Designing a minibinder against a YCII-related domain-containing protein

The target is a YCII-related domain-containing protein, or possibly one domain of it. Its site is one face of a helix, together with a nearby strand and loop.

Target sequence: MYIVSLTYHRPLEEVDNHHAEHIAWLKQYFQEGIFIASGRKNPRTGGVILVKSIERARLDSILAQDPFTAVAHYEVTEVALTSASAGFEALTSV

The starting binder has 64 residues and two helices: DSPEERYVKRQIEIVADKLGAVIRAYQEAKAEGASEGVLNKLQRRREELRRIGGRLSRIYYALQ

The two are predicted to dock like this:
């Protein structure tokens, strides 16, 4: 799976102007079964998206469609989770 | 979440759904060779929804 970390580099007011379109983009890829989970960082410096193992080129194409490309930097970490707590076993197969 | 936070979050979700629909409609219309007027109308609707979403997002985060 991929861990995609967004870090904002623009004022939050500018980020907020893209927020609803960013949600629309998230919903598309949740509906396609590609995105596993997403959330905001605390404090509000960015966000995180957990993505199923797909081709890296396809991931890059999907991320390029994100309206937040105007306001954030993206860091991608590929990880194979090999253990999980009870109730979270599905994380080891994505 | 307070009742106010849940309401504003629900409104943001509604706007996001409408934005998704407009974006898909634009892509379909463009692929079918729709007129510049049709495409411009869809882009104006997208911009309107983006502005509404921005206001709702600022309200939502002010409630946090």
């Amino acid at each position: 799976m991929y861990i995609v970390s967004l870090t904002y580099h623009r004022p939050l007011e500018e980020v907020d102007n893209h927020h609803a379109e960013h949600i629309a983009w998230l919903k598309q890829y949740f509906q396609e079964g590609i995105f596993i989970a997403s959330g905001r960082k605390n404090p509000r410096t960015g966000g995180v998206i957990l993505v199923k193992s797909i081709e890296r080129a396809r991931l890059d194409s999907i991320l390029a469609q994100d309206p937040f490309t105007a306001v954030a930097h993206y860091e991608v970490t590929e990880v194979a989770l090999t253990s999980a707590s009870a109730g979270f076993e599905a994380l080891t197969s994505v | 979440d307070s009742p106010e936070e849940r309401y504003v979050k629900r409104q943001i979700e509604i706007v996001a759904d409408k934005l998704g629909a407009v974006i898909r409609a634009y892509q379909e219309a463009k692929a079918e060779g729709a007129s510049e007027g049709v495409l411009n109308k869809l882009q104006r609707r997208r911009e309107e929804l983006r502005r509404i979403g921005g206001r709702l997002s600022r309200i939502y985060y002010a409630l946090q």

Every verdict on binding here comes from a prediction, so structures and outcomes alike are computed rather than measured. Substitutions always refer to the binder. Each mutant is built on and compared with the current lead, the best design so far.

1. Problem: Binder E13 forms a salt bridge with target K27, L19 rests on target A20 and E21, and Y61 lies against target H19, R40 and R44. Does the E13→S + L19→V + Y61→I mutant hold the target more tightly? Solution: Seemingly not; its predicted grip loosens, and the starting design stays. S13 hydrogen-bonds to target K27, V19 shifts to target E21 and A24, and I61 reaches only target R44. Losing the broad aromatic ring may matter, but three simultaneous substitutions leave the cause open.

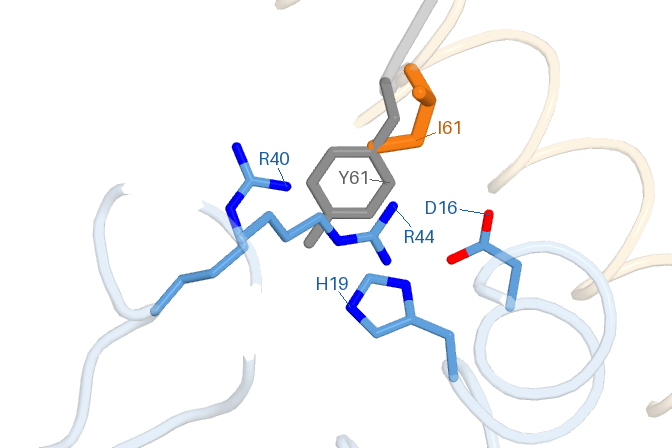
Y61→I beside target H19, R40 and R44, with the old side chain gray, the new one orange and target residues blue. Throughout, dashed lines are the polar contacts of just the one model drawn; the text counts only contacts that most of the models share.

2. Problem: Binder L19 meets target A20 and E21, G54 grazes target D16 and N17, and Y61 covers target H19, R40 and R44. Would you keep L19→V + G54→Q + Y61→M or drop it? Solution: Drop it; predicted binding suffers badly. The mutant cannot be placed reliably on the target, so its contacts are unknown. Glutamine may be too large for the space glycine occupies.

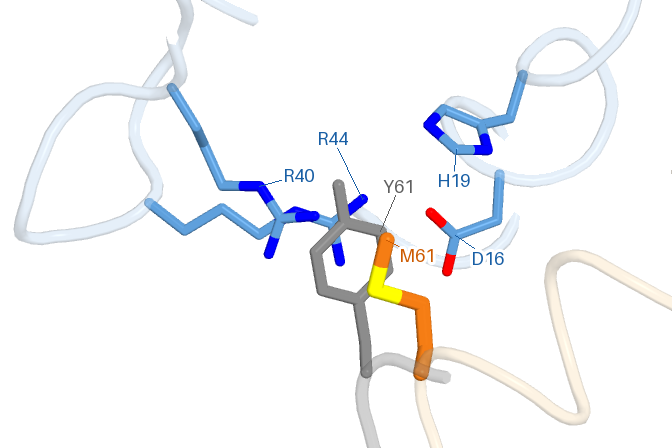
Y61→M beside target D16, H19, R40 and R44.

3. Problem: Binder I12 brushes target I23, E13 pairs with target K27, and Y61 meets target H19, R40 and R44. Would I12→S + E13→I + Y61→H be a stronger or a weaker candidate? Solution: Weaker, the prediction suggests. I13 finds no lasting partner, and H61 keeps both target arginines but misses H19. Binder D17 gains packing against target K27, A16 loses target A24, and the S57 hydrogen bond moves from target H19 to D16. Poorer engagement of that histidine may contribute.

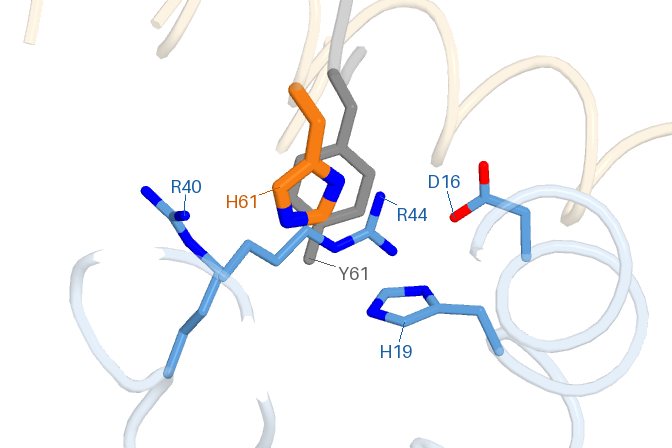
Y61→H beside target D16, H19, R40 and R44.

4. Problem: Binder I23 and Y60 lightly touch target E21 and R40, respectively, while S57 sits against target D16 and H19, hydrogen-bonding to the latter. Is the binder worse than the current lead after I23→L + S57→A + Y60→T? Solution: Yes, it is predicted to bind worse. A57 keeps both neighbours but has no hydroxyl for the hydrogen bond, one plausible cost. Binder E13 also loses its salt bridge to target K27, and Y61 loses target H19.

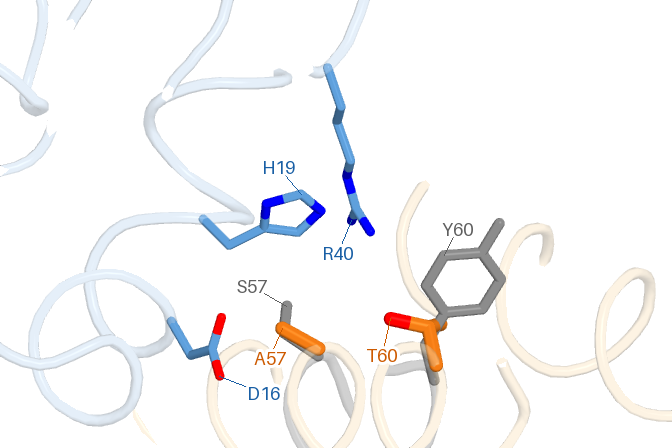
S57→A + Y60→T beside target D16, H19 and R40.

5. Problem: Binder G53 skims target D16 and A20, G54 skims target D16 and N17, and S57 hydrogen-bonds to target H19. Hypothetically, would G53→K + G54→R + S57→Y make binding worse or better? Solution: Far worse, by prediction. No dependable bound arrangement emerges. Three bulky side chains replace tiny ones where the binder's second helix approaches the target, and they probably hold the surfaces apart.

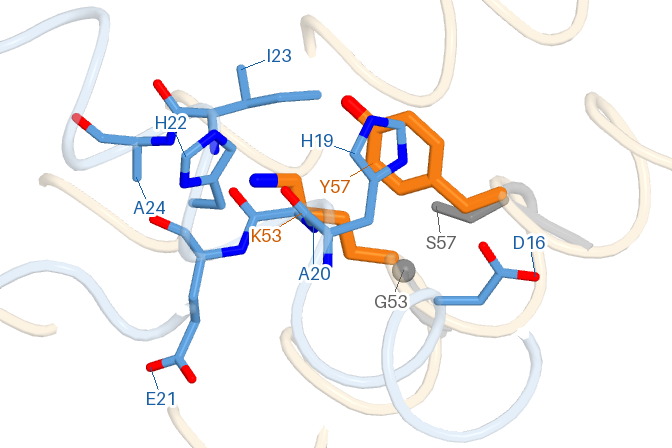
S57→Y + G53→K overlaid on the earlier design's pose, near target D16, H19, A20 and I23.

6. Problem: Binder E13, on the first helix, makes its salt bridge with target K27. Does E13→S alone give a tighter hold? Solution: Seemingly yes; predicted binding improves, and this mutant becomes the current lead. S13 hydrogen-bonds to target K27, with backbone participation, so a short polar residue may fit this lysine better than a long charged one. The loss in mutant 1 therefore probably comes from L19→V, Y61→I or both.

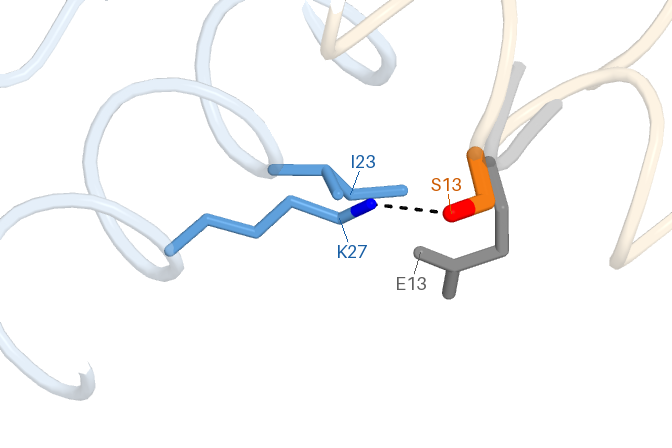
E13→S beside target I23 and K27.

7. Problem: Binder G20 only just reaches target A24. Would you keep G20→M or drop it? Solution: Drop it; computed binding suffers. M20 lies against target A24 and K27, so added contact alone does not explain the result. Perhaps the long, flexible side chain crowds the lysine that binder S13 and D17 already engage.

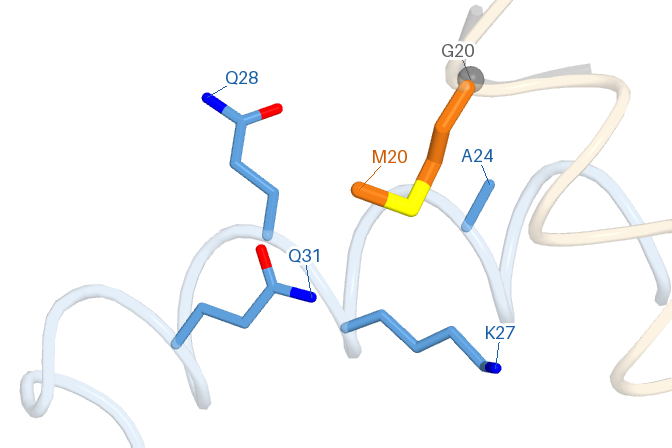
G20→M beside target A24, K27, Q28 and Q31.

8. Problem: Binder R58 leans on target D16 and hydrogen-bonds to target N17. Would R58→G be a stronger or a weaker candidate? Solution: Neither; it seems equivalent in the prediction, and the current lead stays. G58 retains only a faint touch on target D16. The arginine's contacts apparently add little, perhaps because immobilizing a flexible side chain offsets their benefit.

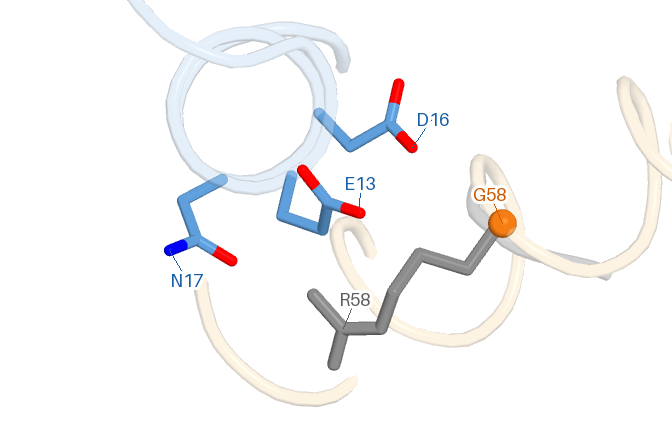
R58→G beside target E13, D16 and N17.

9. Problem: Binder I12 grazes target H19 and I23, S13 hydrogen-bonds to target K27, and A16 nestles against target I23 and A24. Is the binder worse than the current lead after I12→L + S13→Q + A16→T? Solution: Yes, it is expected to bind far worse. Neither L12 nor Q13 holds a steady contact, T16 adds target K27 to its neighbours, and Q64 loses its hydrogen bond to target R40. Lost hydrogen bonds and crowding by the branched threonine are both plausible causes.

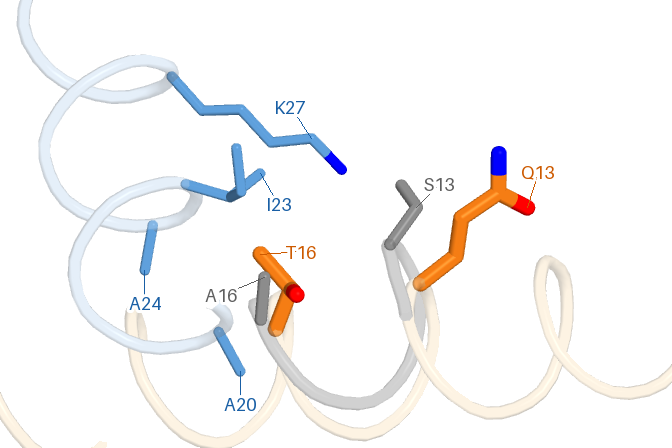
A16→T + S13→Q beside target A20, I23, A24 and K27.

10. Problem: Q64, at the binder's tail, hydrogen-bonds to R40 on the target's strand. Hypothetically, would Q64→Y make binding worse or better? Solution: Worse, as computed. Y64 rests against target R40 without the hydrogen bond. This single substitution suggests that an amide, which can accept a bond from arginine, serves better here than an aromatic surface.

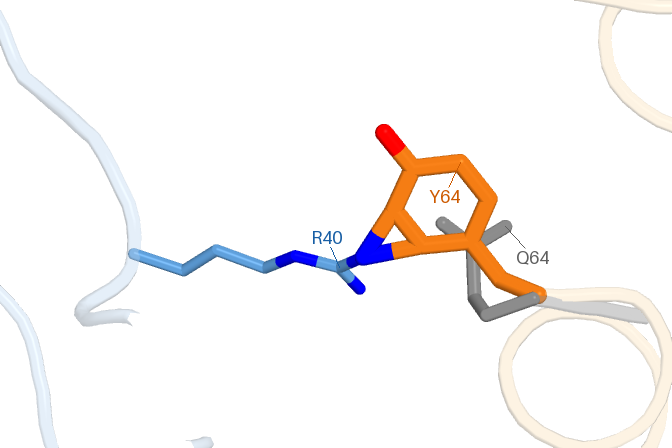
Q64→Y beside target R40.

11. Problem: Binder G53 brushes target D16 and A20, G54 brushes target D16 and N17, and S57 hydrogen-bonds to target H19. Does G53→N + G54→P + S57→A hold on more tightly? Solution: Seemingly not; its modelled grip loosens greatly. The complex is too uncertain to reveal contacts. Proline lacks the backbone hydrogen a helix uses and may distort this one, while added bulk at 53 and the missing hydroxyl at 57 could compound the damage.

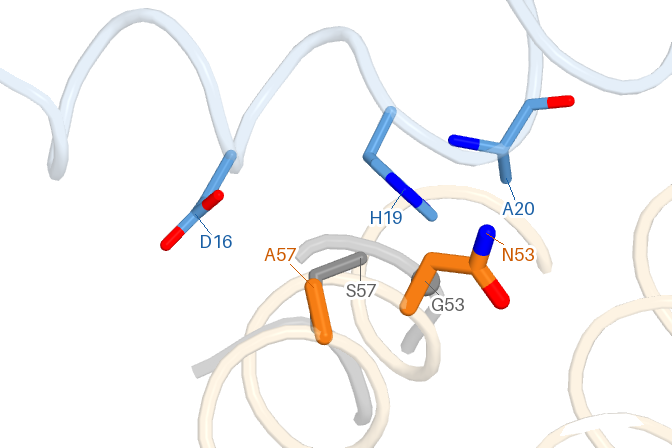
S57→A + G53→N beside target D16, H19 and A20.

12. Problem: Binder I12 skims target H19 and I23, R50 forms a salt bridge with target E21, and R58 contacts target D16 and N17. Would you keep I12→N + R50→E + R58→M or drop it? Solution: Drop it; predicted binding suffers severely. No trustworthy placement is found. Since R58 seems dispensable in mutant 8, a likelier cause is repulsion between binder E50 and target E21, although I12→N may also contribute.

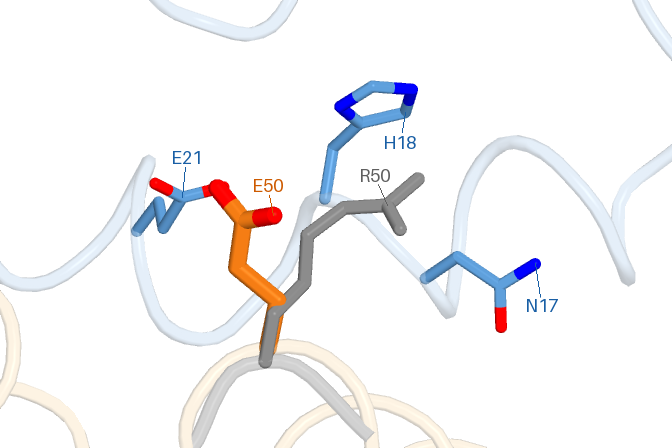
R50→E overlaid on the earlier design's pose, near target N17, H18 and E21.

13. Problem: Binder S13 hydrogen-bonds to target K27, G20 grazes target A24, and R58 contacts target D16 and N17. Would S13→Y + G20→V + R58→N be a stronger or a weaker candidate? Solution: Neither; predicted binding is about the same, so the current lead stands. Y13 lies against target I23 and K27, V20 meets target A24, K27 and Q28, and N58 keeps only target D16. New packing may compensate for the lost hydrogen bonds.

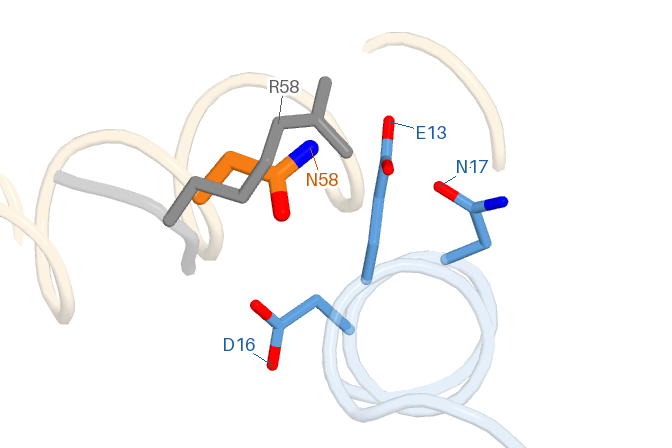
R58→N beside target E13, D16 and N17.

14. Problem: Binder D1 has no stable target partner, G54 lightly touches target D16 and N17, and S57 meets target D16 and hydrogen-bonds to target H19. Is the binder worse than the current lead after D1→S + G54→A + S57→T? Solution: No, it is predicted to bind better, and all three substitutions carry forward. Their contacts are unchanged, and binder Y61 even loses target H19, so contacts do not explain the gain. Alanine may steady the helix, while threonine adds a methyl group without giving up the hydroxyl.

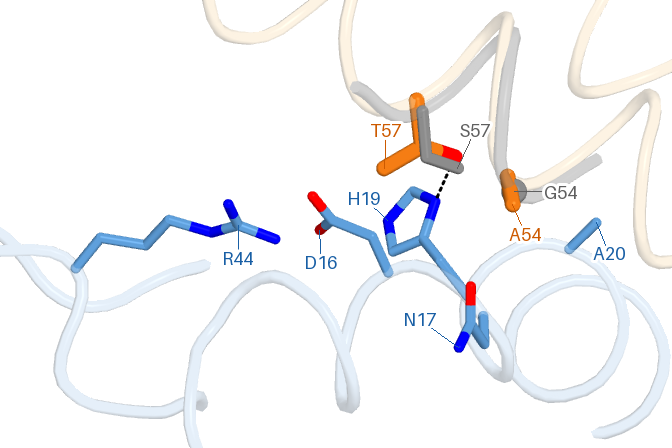
S57→T + G54→A beside target D16, N17, H19 and A20.

15. Problem: Binder I12 brushes target H19 and I23, D17 forms a salt bridge with target K27, and Y61 lies against target R40 and R44. Hypothetically, would I12→A + D17→Q + Y61→L make binding worse or better? Solution: Much worse, according to the prediction. The binder finds no convincing position. It gives up both a charge that complements lysine and a ring suited to arginine's flat, charged end, and either loss could matter.

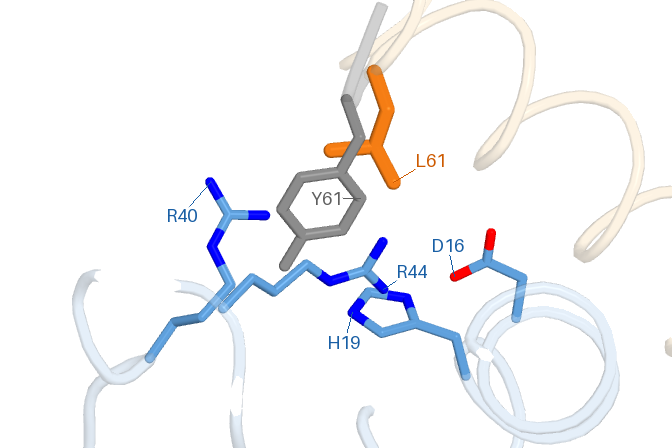
Y61→L beside target D16, H19, R40 and R44.

16. Problem: Binder K9 and A21 in the first helix, and Q43 in the second, make no lasting target contact. Does K9→A + A21→V + Q43→D hold on more tightly? Solution: Seemingly yes; computed binding improves, making this the current lead. The new residues also lack steady target contacts. Elsewhere, binder R50 trades its salt bridge with target E21 for a hydrogen bond to the backbone of target N17, Y60 settles against target R40, and S13 loses its backbone hydrogen bond with target K27. The benefit is presumably indirect, through charge balance or helix positioning, and no single substitution can be credited.

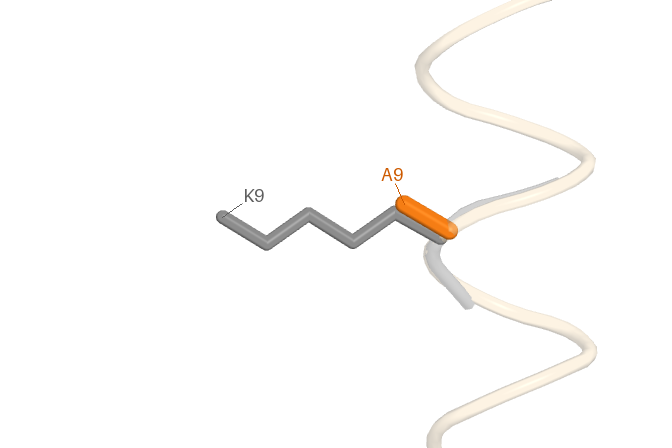
K9→A, with no target residue near enough to be drawn.

17. Problem: Binder A16 now sits against target I23, A24 and K27, binder I23 grazes target E21, and T57 meets target D16 and H19. Would you keep A16→S + I23→S + T57→V or drop it? Solution: Drop it; predicted binding falls sharply. S16 hydrogen-bonds to the backbone of target A20 but loses target K27, while S23 and V57 keep their neighbours. Binder R50 swaps back to its salt bridge with target E21, R46 loses its own, and S13 regains its backbone bond. A hydroxyl may be costly in the largely nonpolar patch around position 16, yet missed in the polar surroundings of 57.

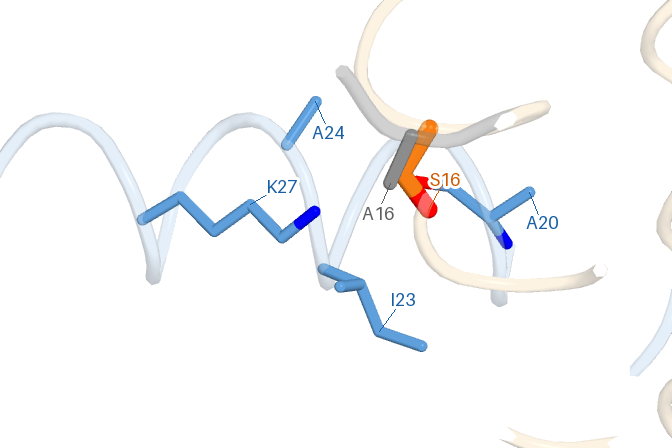
A16→S beside target A20, I23, A24 and K27.

The best design overall is mutant 16, which carries D1→S + K9→A + E13→S + A21→V + Q43→D + G54→A + S57→T. It is predicted to bind far better than the start, with a confidently modelled interface.

Final sequence: SSPEERYVARQISIVADKLGVVIRAYQEAKAEGASEGVLNKLDRRREELRRIGARLTRIYYALQ

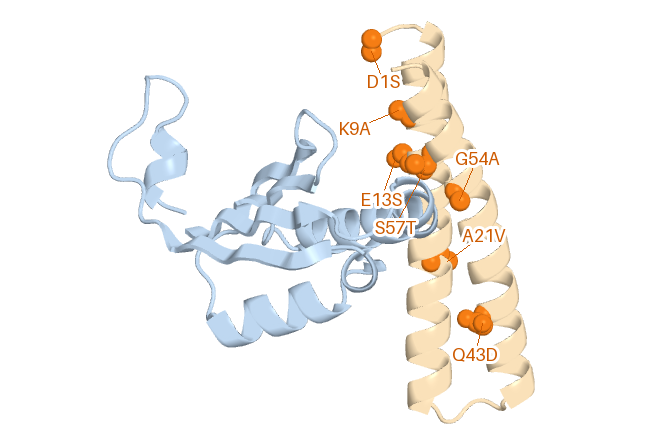
The whole final complex, with the target pale blue, the binder pale orange and side chains that differ from the start as orange spheres.

What does this target want from a binder? Along the binder's first helix, the predictions favor a short hydrogen-bonding serine at 13 and an acidic D17, both addressing target K27. Small, nonpolar A16 fits against target I23 and A24, and L19 covers target A20 and E21.

Along the second helix, they favor positive R46 and R50 near target E21, very small residues at 53 and 54, and a compact hydroxyl-bearing residue at 57 beside target D16 and H19. Aromatic Y60 and Y61 meet target R40, with Y61 also reaching target R44, and Q64 in the tail adds a hydrogen bond to that same R40. Binder position 58 appears tolerant.

The predictions disfavor methionine at 20 and tyrosine at 64, each tested alone. With less certainty, because the substitutions come in groups, they also argue against bulk or proline around 53 and 54, a negative charge at 50, a polar residue at 16, removing the hydroxyl at 57, and replacing the tyrosine at 61.